The target is a UPF0033 domain-containing protein from Actinomycetota: MSVLDCRGQRCPLPVIALARRLPEVEVGEVVRVLADDPAAANDIPAWCRMRGQEYLGATEVDGSPAFDVRRVS

The starting antibody Fv, numbered sequentially along each chain (H: heavy, L: light; target residues unprefixed): VH: QVQLVESGGGLIQPGGSLRLSCAASGFSIDDSFMSWVRQAPGKGLEWVSVISQFGHTSYADSVKGRFTISRDNSKNTLYLQMNSLRAEDTAVYYCARLDFIEVDKEYWGQGTLVTVSS VL: QSALTQPPSASGSPGQSVTISCTGTSSGVGWYNYVSWYQQHPGKAPKLMIYEVSKRPSGVPDRFSGSKSGNTASLTVSGLQAEDEADYYCSSMGKTEPMLVFGGGTKLTVL

Folding the sequences together gives this model.
């Protein structure tokens, strides 16, 4: 699992960071995005649908919102 | 073929307002990050604003609160509403597809001149 | 003032190589490998020459190359030709607002 810390970043920056990190991991690996801008909860799943990547869901890690994405392609 | 055509520039007095338009063809603006970039005469490039495909906007500090970026997806057109114009806003304003993810699919218009002078 | 520092000018003779530097302190130069270089001739829109530090768009000759070391990116123009005389700008993505930052520009003169 790769962790991407985007706390303190306003949208759309967390999605840009995710999109640029995802090619750096192997297919099948999960990227966990930490983001505290409330818009990230909508933006990250929408980006996954647009790009054909797998959104695994939201969770909380040490009090921070987290969003899990699996690289499919 | 991708094309971006800016319009709406002109001469305006300080304190005035202008709306710039950028008609896009060859791609859909709702799938892209769209930006305004300006260049004062004899000076360098300055990023002004962006609107994401999700509708989120961001602005340079120098224009925040005075300029509003928007789009009309049905017309495939980007806008920049410029209020409370100042002499330092005098520049050529470029419309650009500056995609932070698909960076090689970048396109620029030819610019429209805004002159803010008494 | 720009957060990306470029020399204001550079020069070289036809056939030579010139390197233009772009140094950031808090920009994205060392972040996400987001560095672009633009060529601008007078009266024209900027043209993308290099993206993602070192990649060339289709149609850009391979005598244009880019690199990065730490917070400094470099554009190298080899085999200088008269048409290379232009202004050159670097850009990078910010970690916060503003999202995009340009360098102050370098005027390249071909002697």
């Amino acid at each position: 699992m790769s962790v991407l810390d985007c706390r303190g970043q306003r949208c759309p920056l967390p999605v840009i960071a995710l999109a640029r990190r995802l090619p750096e991991v192997e297919v099948g690996e999960v990227v966990r995005v930490l983001a505290d801008d409330p818009a990230a909860a909508n933006d990250i799943p929408a980006w996954c649908r647009m790009r054909g990547q797998e959104y695994l869901g939201a969770t909380e890690v040490d009090g921070s919102p987290a969003f899990d994405v699996r690289r499919v392609s | 073929q991708v094309q971006l055509v800016e319009s709406g520039g002109g001469l305006i007095q300080p304190g005035g307002s202008l709306r710039l338009s950028c008609a896009a063809s060859g791609f859909s603006i709702d799938d892209s990050f769209m930006s305004w970039v300006r260049q004062a005469p004899g000076k360098g490039l300055e990023w002004v604003s962006v609107i994401s495909q999700f509708g989120h906007t961001s602005y340079a500090d120098s224009v925040k609160g005075r300029f509003t970026i928007s789009r009309d997806n049905s017309k495939n057109t980007l806008y920049l509403q410029m209020n409370s114009l100042r002499a330092e806003d005098t520049a050529v304003y470029y419309c650009a597809r500056l995609d932070f993810i698909e960076v090689d699919k970048e396109y620029w218009g030819q610019g429209t001149l805004v002159t803010v002078s008494s | 003032q720009s957060a990306l520092t470029q020399p204001p000018s550079a020069s070289g003779s036809p056939g030579q190589s010139v390197t233009i530097s772009c140094t950031g302190t808090s920009s994205g130069v060392g972040w996400y490998n987001y560095v672009s270089w633009y060529q601008q001739h007078p009266g024209k829109a900027p043209k993308l020459m290099i993206y993602e530090v070192s990649k060339r768009p289709s149609g850009v000759p391979d005598r244009f190359s880019g690199s990065k070391s730490g917070n400094t990116a470099s554009l190298t123009v080899s085999g200088l030709q008269a048409e290379d005389e232009a202004d050159y700008y670097c850009s990078s993505m910010g970690k916060t607002e503003p999202m995009l930052v340009f360098g102050g520009g370098t005027k390249l003169t071909v002697l």

All structures and binding effects here, however plausible, are computed rather than measured.

## Round 1

Q: Does F to Y at position H:54 improve predicted binding?

A: No, it stays about the same. In CDR-H2, H:F54 lies against the helical residues V15, D43, A46, W47 and M50. Tyrosine keeps only the first three, while CDR-L3 gains contacts with R10, perhaps compensating. The starting design remains the baseline.

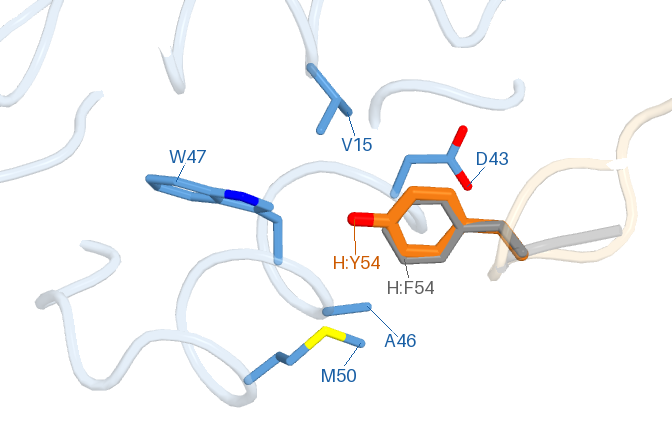
F to Y at H:54 near V15, D43 and W47, with the old side chain gray, the new orange and the target blue. In every panel, a dashed line is a polar contact in that particular model; only those that persist from model to model count as bonds in the text.

## Round 2

Q: Hypothetically, would S to D at position H:52, Q to F at H:53 and T to I at L:96 leave this antibody worse at binding the target, or better?

A: Better, in the prediction, and all three enter the baseline. H:D52 touches P12 as serine did. H:F53 keeps glutamine's M50 contact and adds W47, a natural partner for an aromatic ring. In CDR-L3, L:T96 only grazed L13, whereas L:I96 forms a backbone-to-backbone hydrogen bond with R10. The credit cannot be divided.

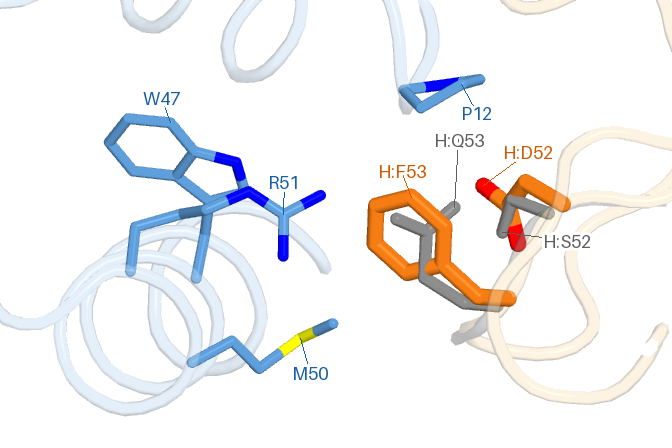
S to D at H:52 and Q to F at H:53, with P12, W47 and M50.

## Round 3

Q: Is I to P at position L:96 expected to enhance or reduce affinity?

A: It is expected to reduce it, so isoleucine stays. Proline touches R10 and L13 but loses the backbone hydrogen bond, plausibly because it has no amide hydrogen to donate. The neighboring bond from L:K95 to Q9 also disappears.

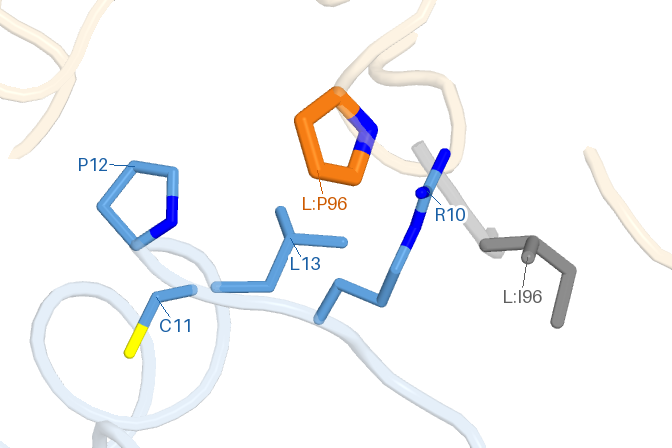
I to P at L:96 near R10 and L13, with the old binder laid onto the new pose.

## Round 4

Q: Do F to S at position H:33 and D to W at H:52 give a stronger binder, a weaker one or no change?

A: Essentially no predicted change, and neither is kept. H:F33, in CDR-H1, covers P12 and I16. Serine holds neither, but H:W52 extends the aspartate's P12 contact to I16, so one ring seems to stand in for another.

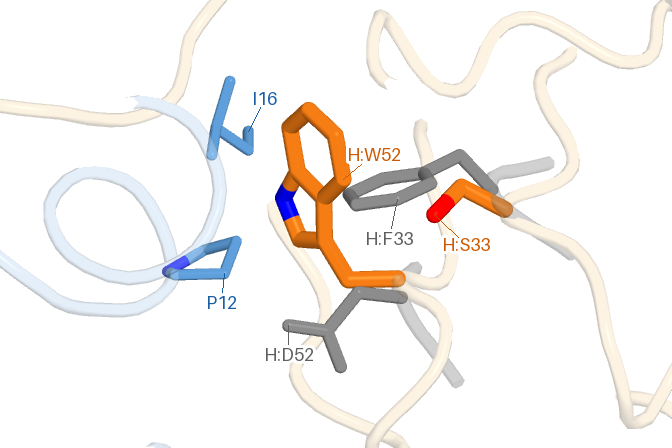
F to S at H:33 and D to W at H:52, with P12 and I16.

## Round 5

Q: What does P to S at position L:98 do to target engagement?

A: Engagement is predicted to be far weaker, and proline stays. This CDR-L3 residue rests on P12 and L13. Serine makes no lasting contact, and the bond between L:I96 and R10 is lost too. A small polar side chain probably leaves the loop poorly anchored on this nonpolar surface.

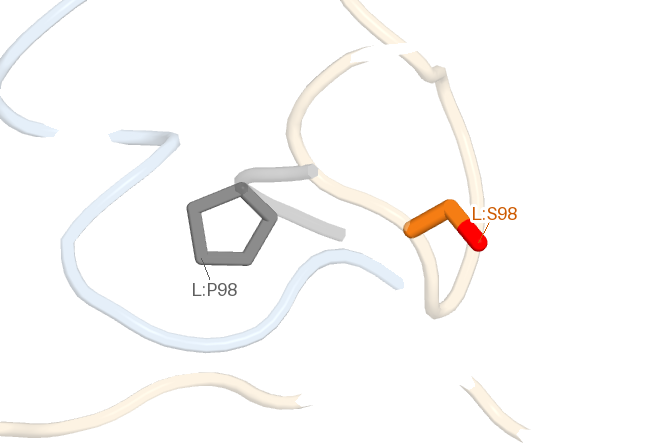
P to S at L:98, with the old binder laid onto the new pose.

## Round 6

Q: Does F to I at position H:33 leave binding unchanged?

A: Yes, roughly, in the model, so the baseline stands. Isoleucine retains I16 but lets go of P12, and H:D52 comes close to the like-charged D43. The ring appears dispensable when another hydrophobic group covers I16.

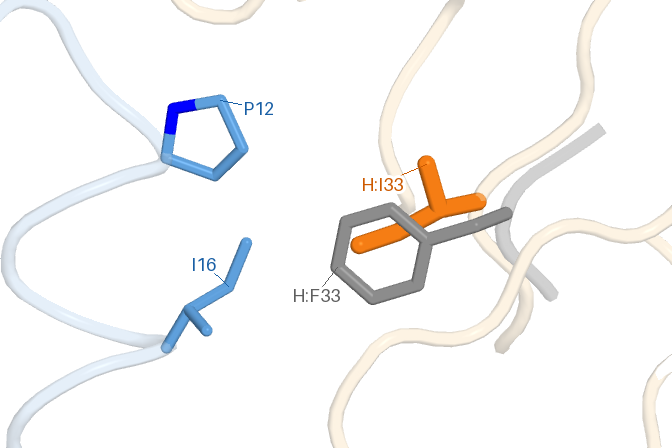
F to I at H:33, with P12 and I16.

## Round 7

Q: Do D to S at position H:52, F to L at H:100 and Y to N at L:32 improve binding?

A: No, predicted binding worsens, and none is kept. In CDR-H3, H:L100 preserves phenylalanine's I16 contact and backbone hydrogen bond to R20. However, H:S52 loses P12, and in CDR-L1 asparagine gives up tyrosine's packing against the target's L4 and A17. The smaller side chains may simply cover too little, though none is singled out.

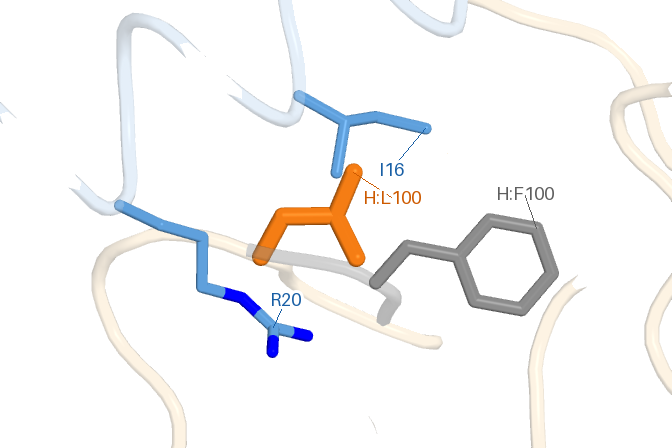
F to L at H:100, with I16 and R20.

## Round 8

Q: With D to E at position H:104 and I to K at L:96, would the antibody hold its target less well or better?

A: Better, as modelled, and both join the baseline. Neither acid at H:104, in CDR-H3, touches the target steadily. L:K96 keeps isoleucine's backbone bond with R10, while L:K95 loses its bond to Q9. These contacts do not explain the gain.

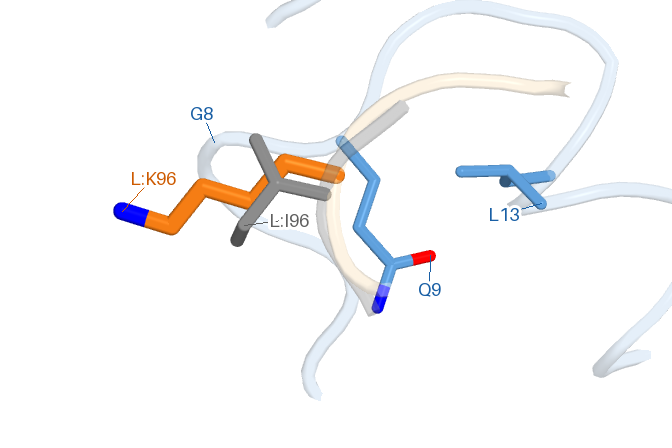
I to K at L:96, with G8, Q9 and L13.

## Round 9

Q: Is P to M at position L:98 expected to be affinity-enhancing or affinity-reducing?

A: Expected to be enhancing, and methionine is carried forward. Proline now touches R10 and P12, and methionine only P12. Nearby, H:H56 gains P12 and L:K95 regains its bond to Q9, although H:F33 loses P12, L:W31 loses Q9 and L:M93 loses L13. Methionine may supply the nonpolar contact serine lacked while letting the loop settle more freely than proline does.

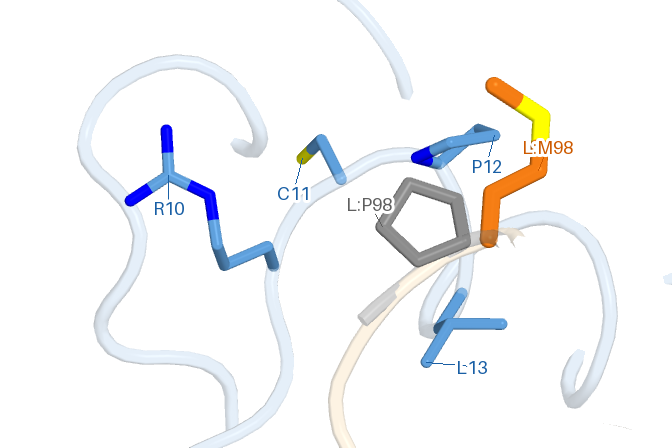
P to M at L:98, with R10, C11, P12 and L13.

## Round 10

Q: Where do F to Y at position H:54, I to V at H:101 and M to Y at L:98 belong: stronger, weaker or no change?

A: Much weaker, by prediction, and the baseline is retained. Beforehand, H:F54 touches P12, V15, D43 and W47, H:I101 in CDR-H3 touches I16 and A19, and L:M98 touches P12. The variant cannot be placed reliably on the target, so its contacts are unknown. H:Y54 alone was tolerated earlier, which casts suspicion on the other two or the combination.

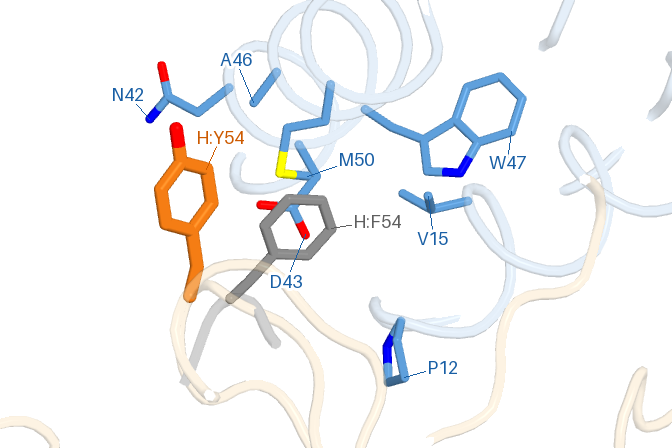
F to Y at H:54, with V15, D43, W47 and M50.

## Round 11

Q: How does K to T at position L:95 affect engagement?

A: Little change is predicted, and lysine stays. The backbone hydrogen bond from this CDR-L3 position to Q9 gives way to faint contact with Q9 and L13, while H:F54 picks up A46. That bond seems to matter little.

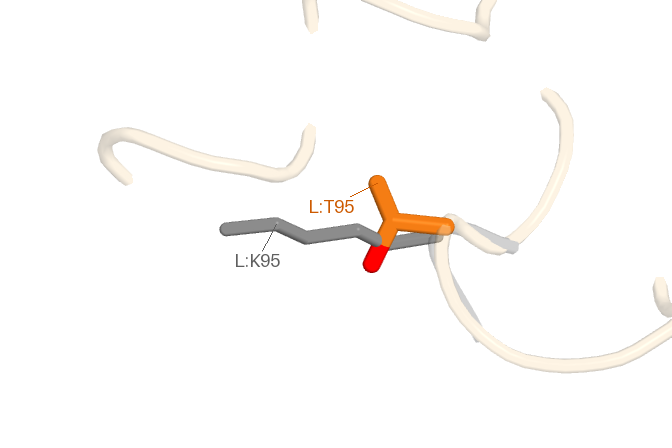
K to T at L:95.

## Round 12

Q: Do H to R at position H:56, M to I at L:93 and K to W at L:96 leave binding unchanged?

A: No, computed binding goes down, and all three are dropped. In CDR-H2, H:H56 fits against C11, P12 and D43 and hydrogen-bonds to D43. Arginine offers only a salt bridge to D43. L:93, in CDR-L3, trades a glancing contact with R20 for one with L13. L:W96 keeps the R10 backbone bond and adds G8 and Q9. Elsewhere, H:D52 loses P12 and H:F54 swaps V15 for A46. Losing histidine's compact fit is a plausible but unisolated cause.

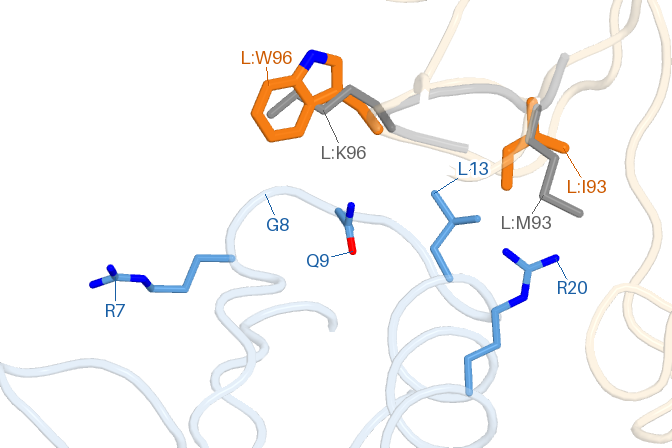
M to I at L:93 and K to W at L:96, with G8, Q9, L13 and R20.

## Round 13

Q: Does K to R at position L:95 make the binder bind better?

A: No, predicted binding is about the same, and the baseline holds. Arginine preserves both the positive charge and the bond to Q9, which comes from the backbone and needs no lysine side chain.

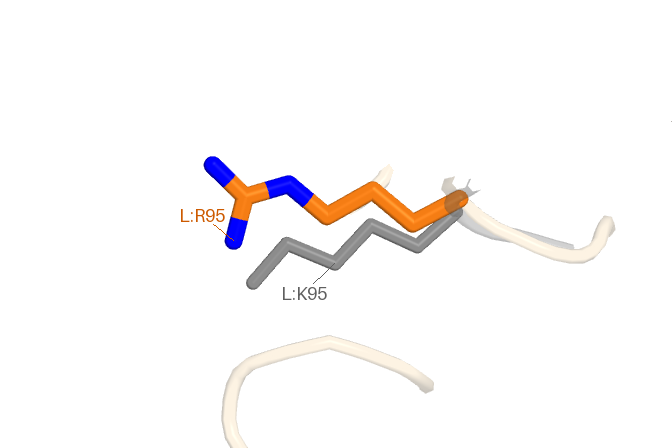
K to R at L:95.

## Round 14

Q: Hypothetically, would K to Q at position L:95 loosen or tighten the antibody's hold on the target?

A: Neither, according to the prediction, so lysine remains. Like threonine, glutamine loses the Q9 bond and merely brushes Q9 and L13. Positive charge appears unnecessary here.

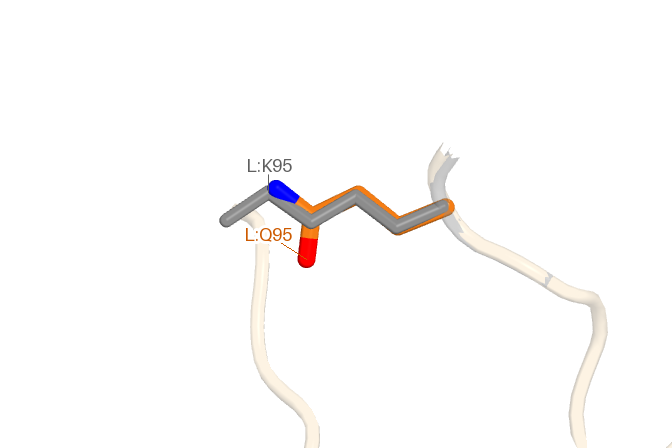
K to Q at L:95.

## Round 15

Q: Is F to W at position H:100 expected to enhance or reduce affinity?

A: It is expected to do neither, and phenylalanine stays. Tryptophan makes the same I16 contact and backbone bond to R20. The larger ring is accommodated but finds no new partner.

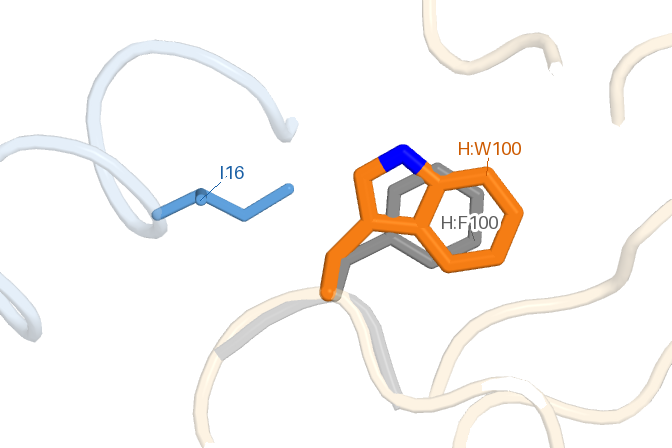
F to W at H:100, with I16.

## Round 16

Q: Does M to E at position L:93 give a stronger binder, a weaker one or no change?

A: A stronger binder is predicted, and glutamate enters the baseline. Methionine only skims R20, whereas glutamate forms a salt bridge with this helical arginine. H:F54 also gains A46. The charge pairing is the likeliest reason for the improvement.

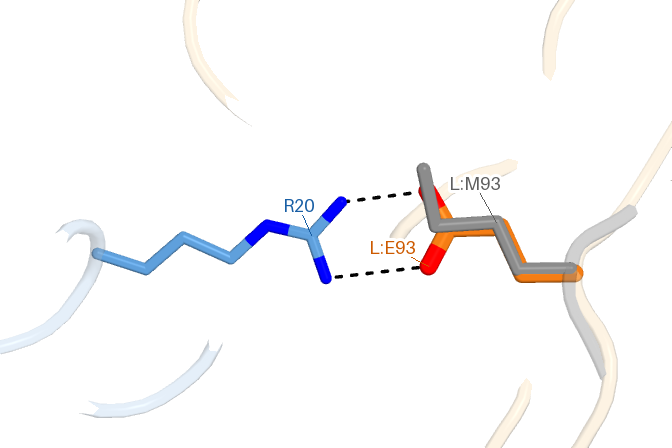
M to E at L:93, with R20.

## The resulting design

The best design overall is the round 16 baseline: VH: QVQLVESGGGLIQPGGSLRLSCAASGFSIDDSFMSWVRQAPGKGLEWVSVIDFFGHTSYADSVKGRFTISRDNSKNTLYLQMNSLRAEDTAVYYCARLDFIEVEKEYWGQGTLVTVSS VL: QSALTQPPSASGSPGQSVTISCTGTSSGVGWYNYVSWYQQHPGKAPKLMIYEVSKRPSGVPDRFSGSKSGNTASLTVSGLQAEDEADYYCSSEGKKEMMLVFGGGTKLTVL

It carries H:D52, H:F53, H:E104, L:E93, L:K96 and L:M98. Its modelled interface is confident, and it is predicted to bind far better than the starting design.

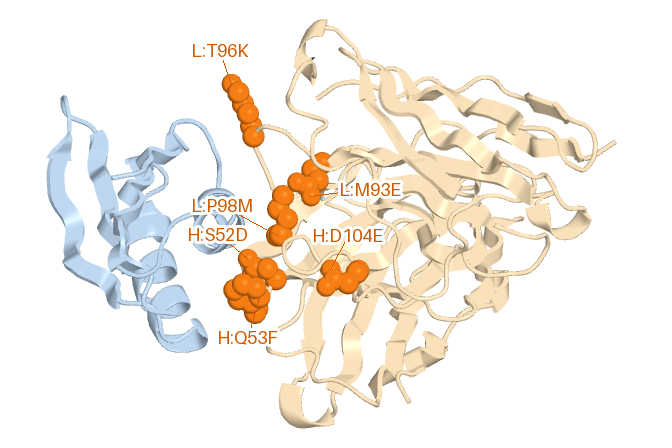
The whole final complex, with the target pale blue, the binder pale orange and side chains that differ from the start as orange spheres.

## What this target wants

The predictions favor nonpolar cover for the target's helices, with aromatic H:F53 on W47 and M50, H:F54 on V15, D43, A46 and W47, and hydrophobic residues at H:33, H:100 and H:101 around I16 and A19. H:H56 combines packing on C11 and P12 with a hydrogen bond to D43.

Along the target's loop, they favor methionine at L:98 against P12 and a residue at L:96 that can bond to the R10 backbone. Acidic side chains meet the arginines: L:E93 pairs with R20, an individually tested gain, and L:E97 pairs with R10. L:95 tolerates all the polar replacements tried.

They disfavor proline at L:96 and serine at L:98. Arginine at H:56, asparagine at L:32, valine at H:101 and tyrosine at L:98 deserve caution, though each fared poorly only alongside other substitutions.